Designing a minibinder against a Streptomyces HU protein

A histidine stands out at the edge of an otherwise largely hydrophobic site on the target, an HU family DNA-binding protein from the Streptomyces violaceusniger group. The binder is a helical protein of 76 residues. All structures and binding outcomes here are predictions, with no affinity measurements behind them.

Target sequence: MTTRRQMTAQIAEHAGLSRAQAAAALDALQELVTQSIERGDDVQLKGFGTFRPAHRAARMGRNPHTGQPVEIAATVSMRFKPSRALTERLSGSTAPDAA

Starting binder: SSEEEALKLLASNEGFKIVLDFVREFKKEKEEEGGDAEELKARTIERMKKRMAKKQSPSTVNLFAQLLEAIMNIIS

Modelled complex:
Amino acid sequence: MTTRRQMTAQIAEHAGLSRAQAAAALDALQELVTQSIERGDDVQLKGFGTFRPAHRAARMGRNPHTGQPVEIAATVSMRFKPSRALTERLSGSTAPDAA
Amino acid sequence: SSEEEALKLLASNEGFKIVLDFVREFKKEKEEEGGDAEELKARTIERMKKRMAKKQSPSTVNLFAQLLEAIMNIIS
Repeated sequence: MTTRRQMTAQIAEHAGLSRAQAAAALDALQELVTQSIERGDDVQLKGFGTFRPAHRAARMGRNPHTGQPVEIAATVSMRFKPSRALTERLSGSTAPDAA
Repeated sequence: SSEEEALKLLASNEGFKIVLDFVREFKKEKEEEGGDAEELKARTIERMKKRMAKKQSPSTVNLFAQLLEAIMNIIS
């Protein structure tokens, strides 16, 4: 399993950056993806998959103390849908267990 | 933690690796050339966008162009 520290080191080596610069680059990537999702934009990576906004409609919930209905506001979250190519690659990495 | 897992998957992406290739080239050219750093950044972004447009959607190209610009600003 790759940790954030390991990703930072790999980025630093690949791009010729210091560890601090590589960590900042990773933060920038995270921020840019987050901003795209907040705007309602998909982040589509060919051969990999798509990160897209998922809208949860406003709905009625219940106050667990009183039982009275309360409105739960609409929210936005992120969903990742792997491409066919990635799905096949991941299935191959689990195939030894299944086979 | 699911955001961190998604970030790890993004960081392994071929498009992200292309961005890192252009960061390395920018550093080399910046060190070897004494020219206008802003012109070099603009040229580097356009070269990366052309390389990436063959394989990625326009929105993805734009995201990675913004990323490349952010990284070049970090190291400038």

Every substitution is in the binder, and each variant is built on and compared with the running best, initially the starting design.

1. Problem: What does L7M+L67F do in helices 1 and 4? Solution: The pair is computed to be strongly unfavorable. Binder Leu7 originally packs against target Leu26, Leu29 and Gln30, and binder Leu67 against target Ala28, Leu29 and Leu32. The variant has no reliable bound model. Reshaping both neighbors of target Leu29 may spoil the fit.

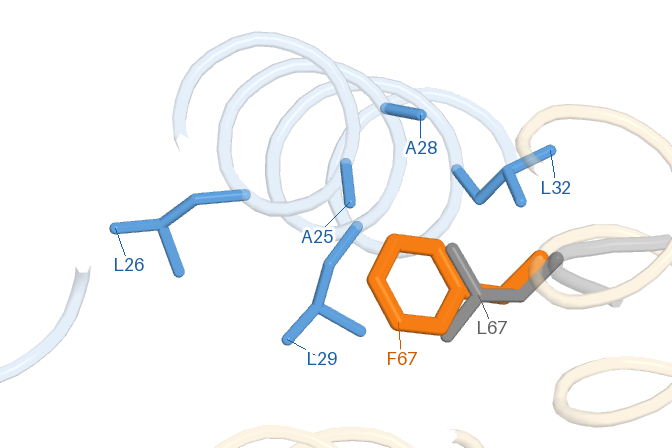
L67F, overlaid on the earlier pose near target Ala28, Leu29 and Leu32, with the old side chain gray, the new one orange and target residues blue. Dashes in these pictures mark polar contacts in a single prediction; the description keeps to bonds found in a majority of the models.

2. Problem: How does L10V+L67I fare? Solution: It is computed to be neutral, so the running best stays. Binder Val10 keeps target Leu29 but loses Leu45 and Phe51, while binder Ile67 keeps target Leu29 and Leu32 but loses Ala28. Both remain hydrophobic, which may explain the tolerance.

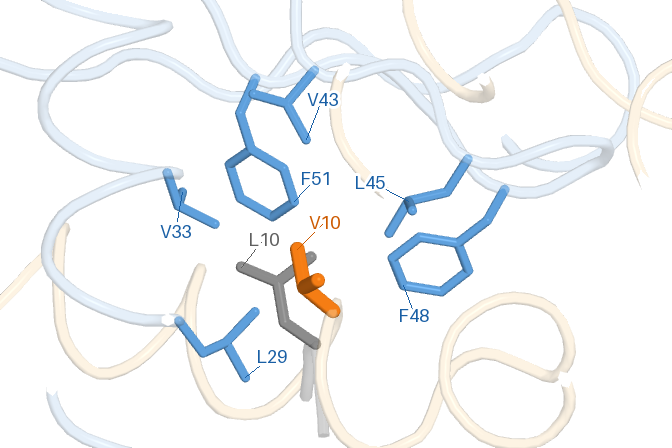
L10V beside target Leu29, Leu45 and Phe51.

3. Problem: What follows from K8R+R24H+Q66F+I74V? Solution: A strongly unfavorable result is computed. Binder Arg24 had hydrogen-bonded to the backbone of target Glu13 and His14, a reach histidine may lack. The binder also had Lys8 on target Thr2 and Thr3, Gln66 on target Leu32, and Ile74 on target Gln21 and Ala24. Without a dependable pose, the cause remains open.

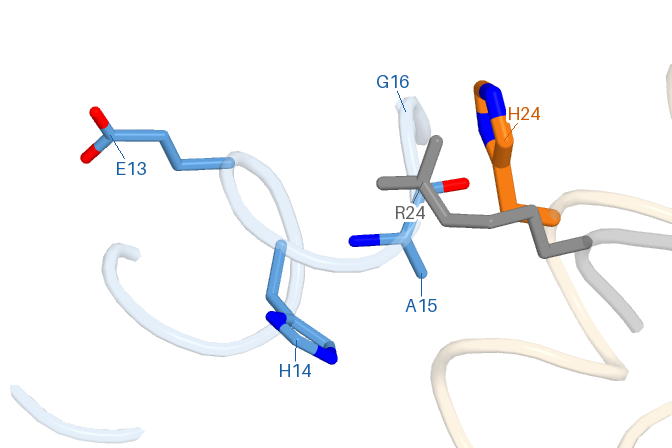
R24H near target Glu13, His14 and Ala15.

4. Problem: What is the effect of L10V+Q56S? Solution: This combination is computed to be unfavorable. Binder Val10 retains target Leu29, Leu45 and Phe51 here. In a binder loop, Ser56 loses glutamine's faint contact with target Leu45 and Lys46, and binder Arg24 slips off target Ala15. These losses may contribute, but neither substitution is isolated.

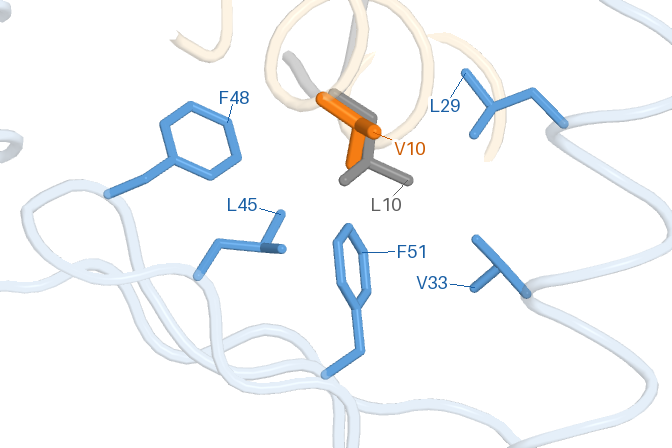
L10V among target Leu29, Leu45 and Phe51.

5. Problem: How does the binder respond to F16H+S59E+Q66A+L67F? Solution: The set is computed to be strongly unfavorable, and no convincing pose emerges. Binder Phe16 had covered target Ile11 and Leu29, greasy partners that probably suit polar histidine poorly. Binder Gln66 and Leu67 both lay on target Leu32, whereas binder Ser59 had no stable partner.

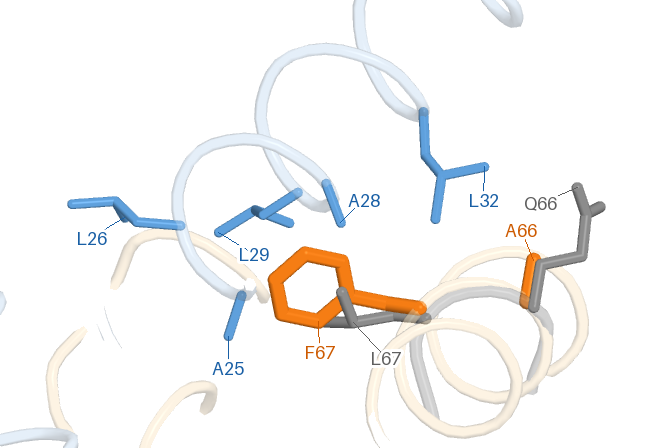
L67F+Q66A overlaid on the earlier pose near target Ala28, Leu29 and Leu32.

6. Problem: Where does D21L+S57T lead? Solution: The computed effect is strongly unfavorable. Binder Asp21, in helix 2, had hydrogen-bonded to target His14, which a leucine side chain cannot do, while binder Ser57 only grazed target Gln44. Losing that bond is a plausible cause, though there is no trustworthy pose to inspect.

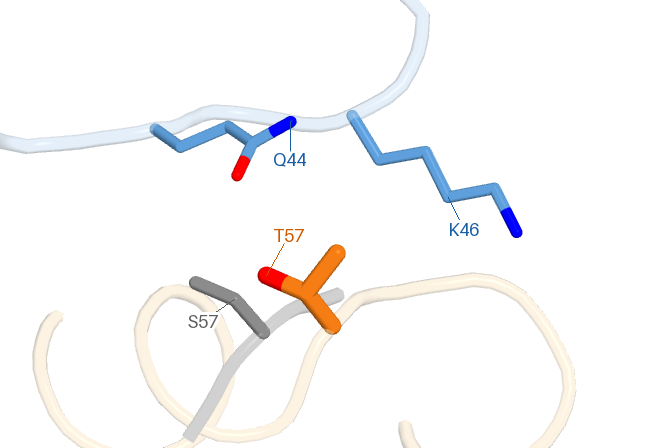
S57T near target Gln44 and Lys46.

7. Problem: What comes of L9Y+R24M+K55R+F64Y? Solution: Together they are computed to be unfavorable. Binder Tyr9 adds target Leu86 to its Phe48 contact, and binder Tyr64 stays on target Leu45. Binder Met24, however, keeps only target Ala15, losing arginine's backbone hydrogen bonds. Binder Val23 leaves target Ala15 and Leu17, and binder Arg55 loses a faint touch on target Lys46. The losses around helix 2 may outweigh the gain.

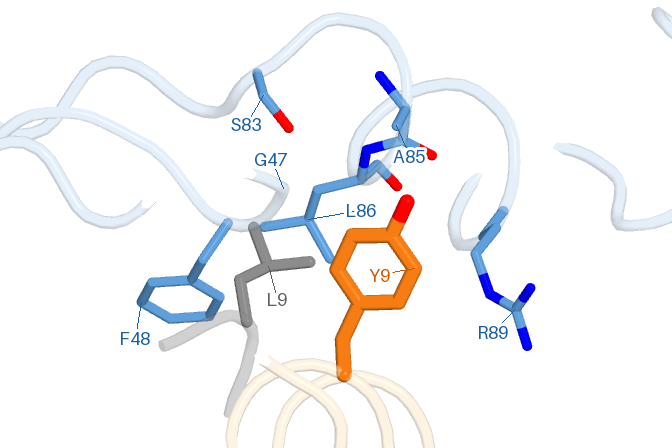
L9Y near target Phe48 and Leu86, with the old binder overlaid on the new pose.

8. Problem: What does N13S+K55E do in a loop and helix 3? Solution: The pair is computed to be favorable and becomes the running best. Binder Ser13 brushes target Leu45 but no longer Phe48. Binder Glu55, like the lysine before it, grazes target Lys46, where a negative charge may fit better. Elsewhere, binder Leu9 gains target Phe51 and binder Thr60 loses target Leu45. These contacts do not clearly explain the improvement.

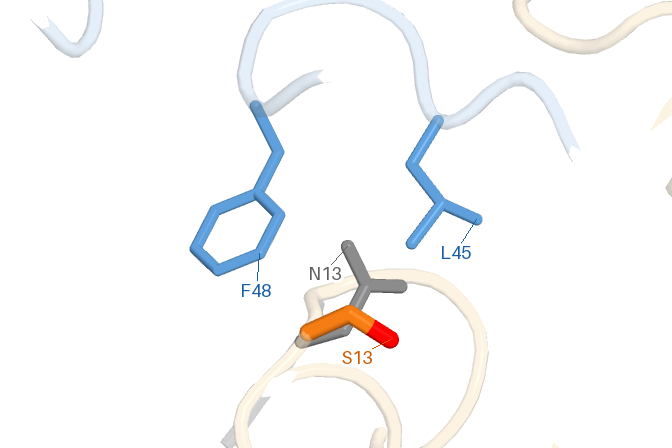
N13S near target Leu45 and Phe48.

9. Problem: How does helix 2 take L20S+R24K? Solution: This variant is computed to be strongly unfavorable and cannot be placed reliably. Binder Leu20 had packed against target Ile11, His14 and Ala15, a surface small, polar serine would probably leave uncovered. Binder Lys24 keeps the positive charge but may not reproduce arginine's backbone hydrogen bonds.

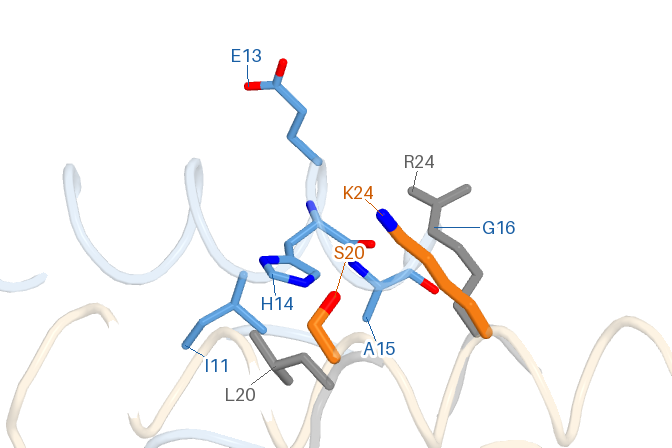
L20S+R24K overlaid on the earlier pose near target Ile11, Glu13, His14 and Ala15.

10. Problem: What happens with L10V+K17L+K27A+I71L? Solution: The outcome is computed to be strongly unfavorable, with no credible complex. Alanine cannot supply binder Lys27's side-chain hydrogen bond to the target Gly16 backbone. The binder also had Leu10 on target Val33, Leu45 and Phe51, Lys17 on target His14, and Ile71 on target Ala25. Several disturbances may add up.

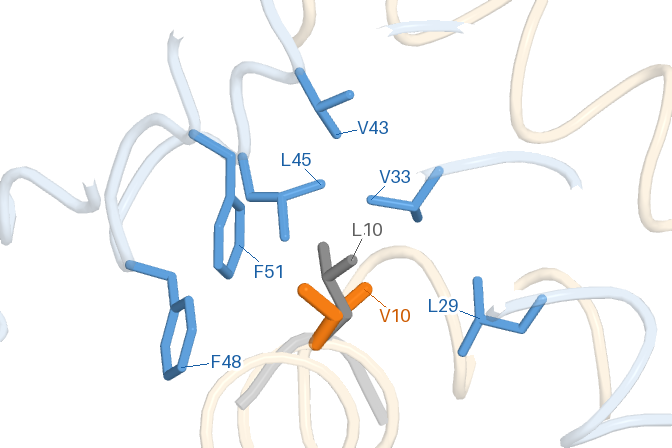
L10V near target Val33, Leu45 and Phe51.

11. Problem: How does L7Y+L20S+L67F+I75L compare? Solution: It is computed to be strongly unfavorable, and its placement is uncertain. The replaced binder residues all provided packing: Leu7 and Leu67 around target Leu29, Leu20 on target Ile11, His14 and Ala15, and Ile75 on target Leu17 and Gln21. L20S recurs from variant 9, making it a suspect, though it is never tried alone.

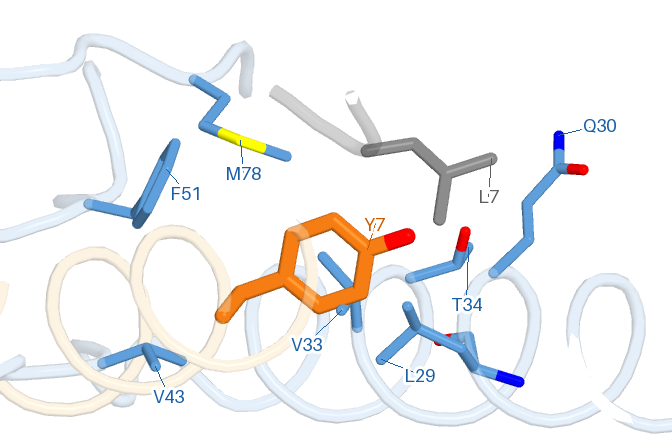
L7Y overlaid on the earlier pose near target Leu29, Gln30 and Val33.

12. Problem: What does S57R+L67F bring? Solution: No real change is computed, and the running best stands. Binder Arg57 turns a faint touch on target Gln44 into packing and a hydrogen bond. Binder Phe67 keeps target Leu29 and trades Ala28 and Leu32 for Ala25, which binder Ile74 also reaches. Binder helix 1 loses contacts with target Met7, Leu26 and Val33, perhaps offsetting the gains. Phenylalanine can evidently be accommodated in this setting.

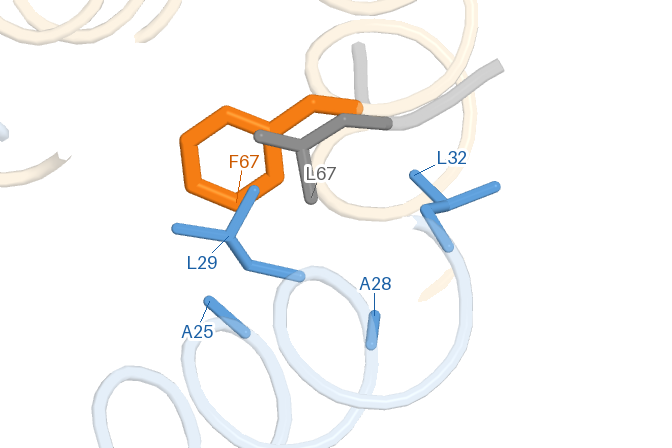
L67F among target Ala25, Ala28, Leu29 and Leu32.

13. Problem: What results from S57P+A70R? Solution: A favorable change is computed, and both substitutions carry forward. Binder Pro57 packs on target Gln44, which serine only grazed, and may stiffen its loop. In helix 4, binder Ala70 hardly reached target Ala28, whereas Arg70 lies across target Ala28 and Leu32 and forms a salt bridge with Glu31. Its long, charge-tipped chain seems suited to this mixed surface, but either substitution could be responsible.

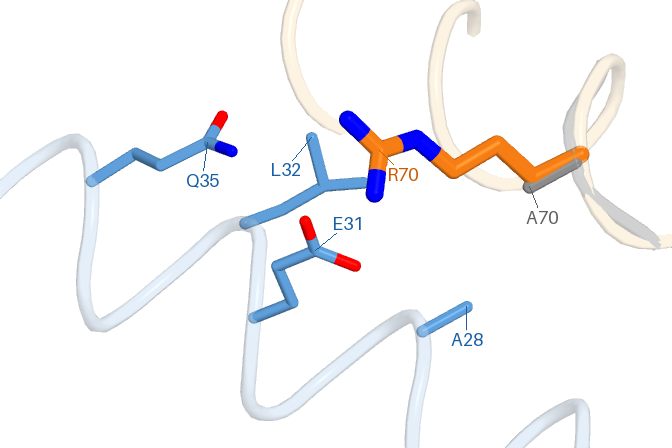
A70R beside target Ala28, Glu31 and Leu32.

14. Problem: How does E4D+L10I+A11L+Q66E perform? Solution: The set is computed to be favorable and joins the running best. Binder Asp4 forms a salt bridge with target Arg4, where glutamate had no steady partner. Binder Leu11 packs on target Met7 and Ile11, apparently filling space alanine left open. Binder Ile10 exchanges target Leu45 for Leu29 while keeping Val33 and Phe51, and binder Glu66 stays on target Leu32. Binder Leu7 gains target Met7, while binder Leu63 loses target Leu32. A better-seated helix 1 is a plausible explanation.

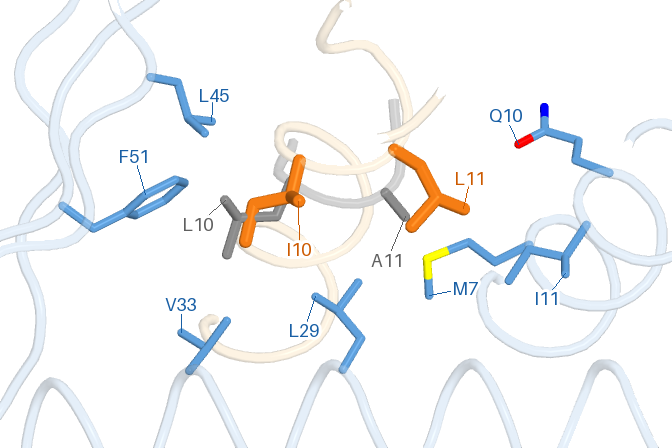
L10I+A11L among target Met7, Ile11, Leu29, Val33 and Phe51.

15. Problem: What is the effect of K27M+I74V? Solution: The pair is computed to be neutral and is not kept. Binder Met27 replaces a hydrogen bond to target Gly16 with packing on target Leu17, possibly an even trade. Binder Val74 retains target Gln21 and Ala24, although binder Ile75 loses target Gln21.

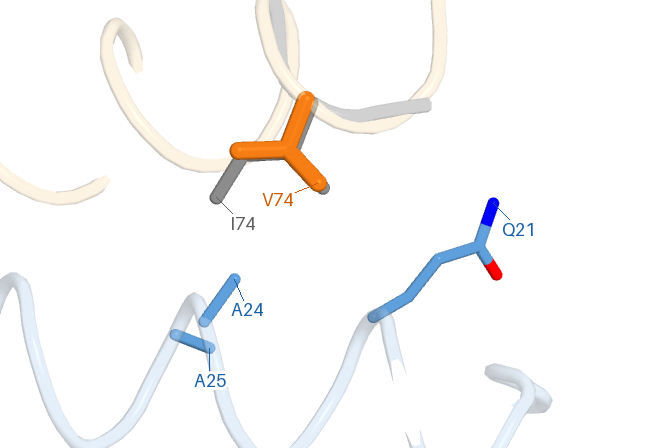
I74V near target Gln21, Ala24 and Ala25.

16. Problem: What follows from K8A+S59A? Solution: The computed result is essentially unchanged, so the running best remains. Binder Lys8 only skimmed target Thr3 and Met7, and Ala8 skims target Thr2 and Met7. Binder position 59 has no steady partner either way, while binder Asp4 gains target Met7. Both substituted positions appear peripheral.

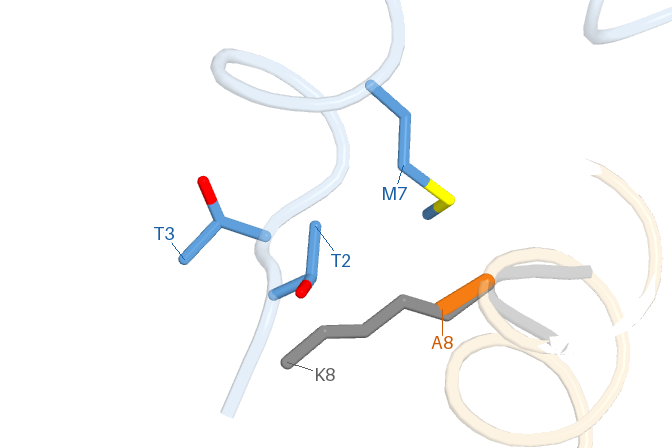
K8A near target Thr2, Thr3 and Met7.

17. Problem: How does L9F+L67W fare? Solution: It is computed to be unfavorable. Binder Trp67 keeps leucine's partners and adds packing and a backbone hydrogen bond with target Ala25, while binder Leu63 regains target Leu32. Yet binder Phe9 keeps target Phe48 and Phe80 but loses Phe51, and binder Ile10 loses target Leu29. The larger rings may unsettle helix 1's packing.

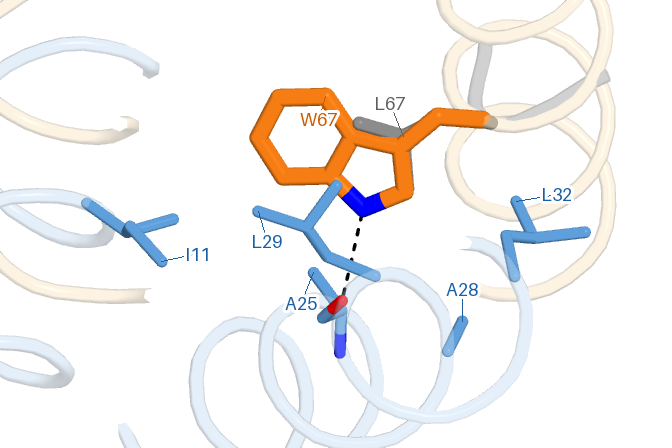
L67W among target Ala25, Ala28, Leu29 and Leu32.

The overall best is variant 14, computed to be far more favorable than the start, with a confidently predicted interface. It carries E4D+L10I+A11L+N13S+K55E+S57P+Q66E+A70R.

Final binder: SSEDEALKLILSSEGFKIVLDFVREFKKEKEEEGGDAEELKARTIERMKKRMAKEQPPSTVNLFAELLERIMNIIS

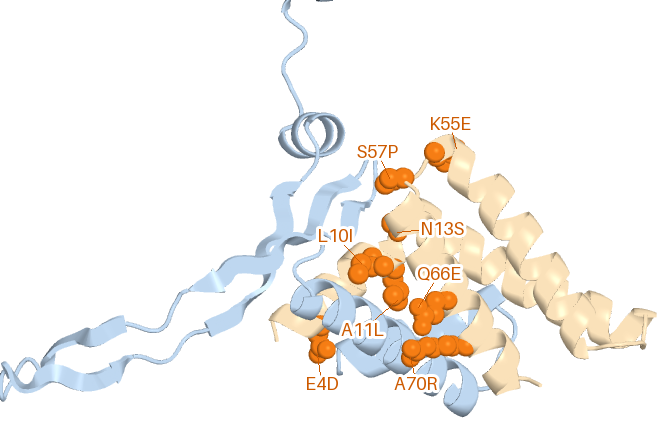
The final complex, with the target pale blue, the binder pale orange and side chains that differ from the start as orange spheres.

The predictions favor a hydrophobic center: binder Leu7, Ile10, Phe16 and Leu67 around target Leu29, binder Leu9 against target Phe48, Phe51 and Phe80, and binder Leu11 and Leu20 on target Ile11. At the rim, they favor binder Asp21 bonding to target His14, binder Arg24 reaching the neighboring backbone, and binder Asp4 pairing with target Arg4. Binder Pro57 rests on target Gln44, and binder Arg70 covers target Ala28 and Leu32, although its salt bridge is absent from the final model.

Binder positions 8, 27, 59 and 74 allow some variation. The predictions discourage polar replacements at binder positions 16 and 20, replacing binder Asp21 or Arg24, and extra aromatic bulk at 7 and 9, which like bulk at 67 never appears in an improved variant. Because substitutions always come in groups, each of these preferences is an inference.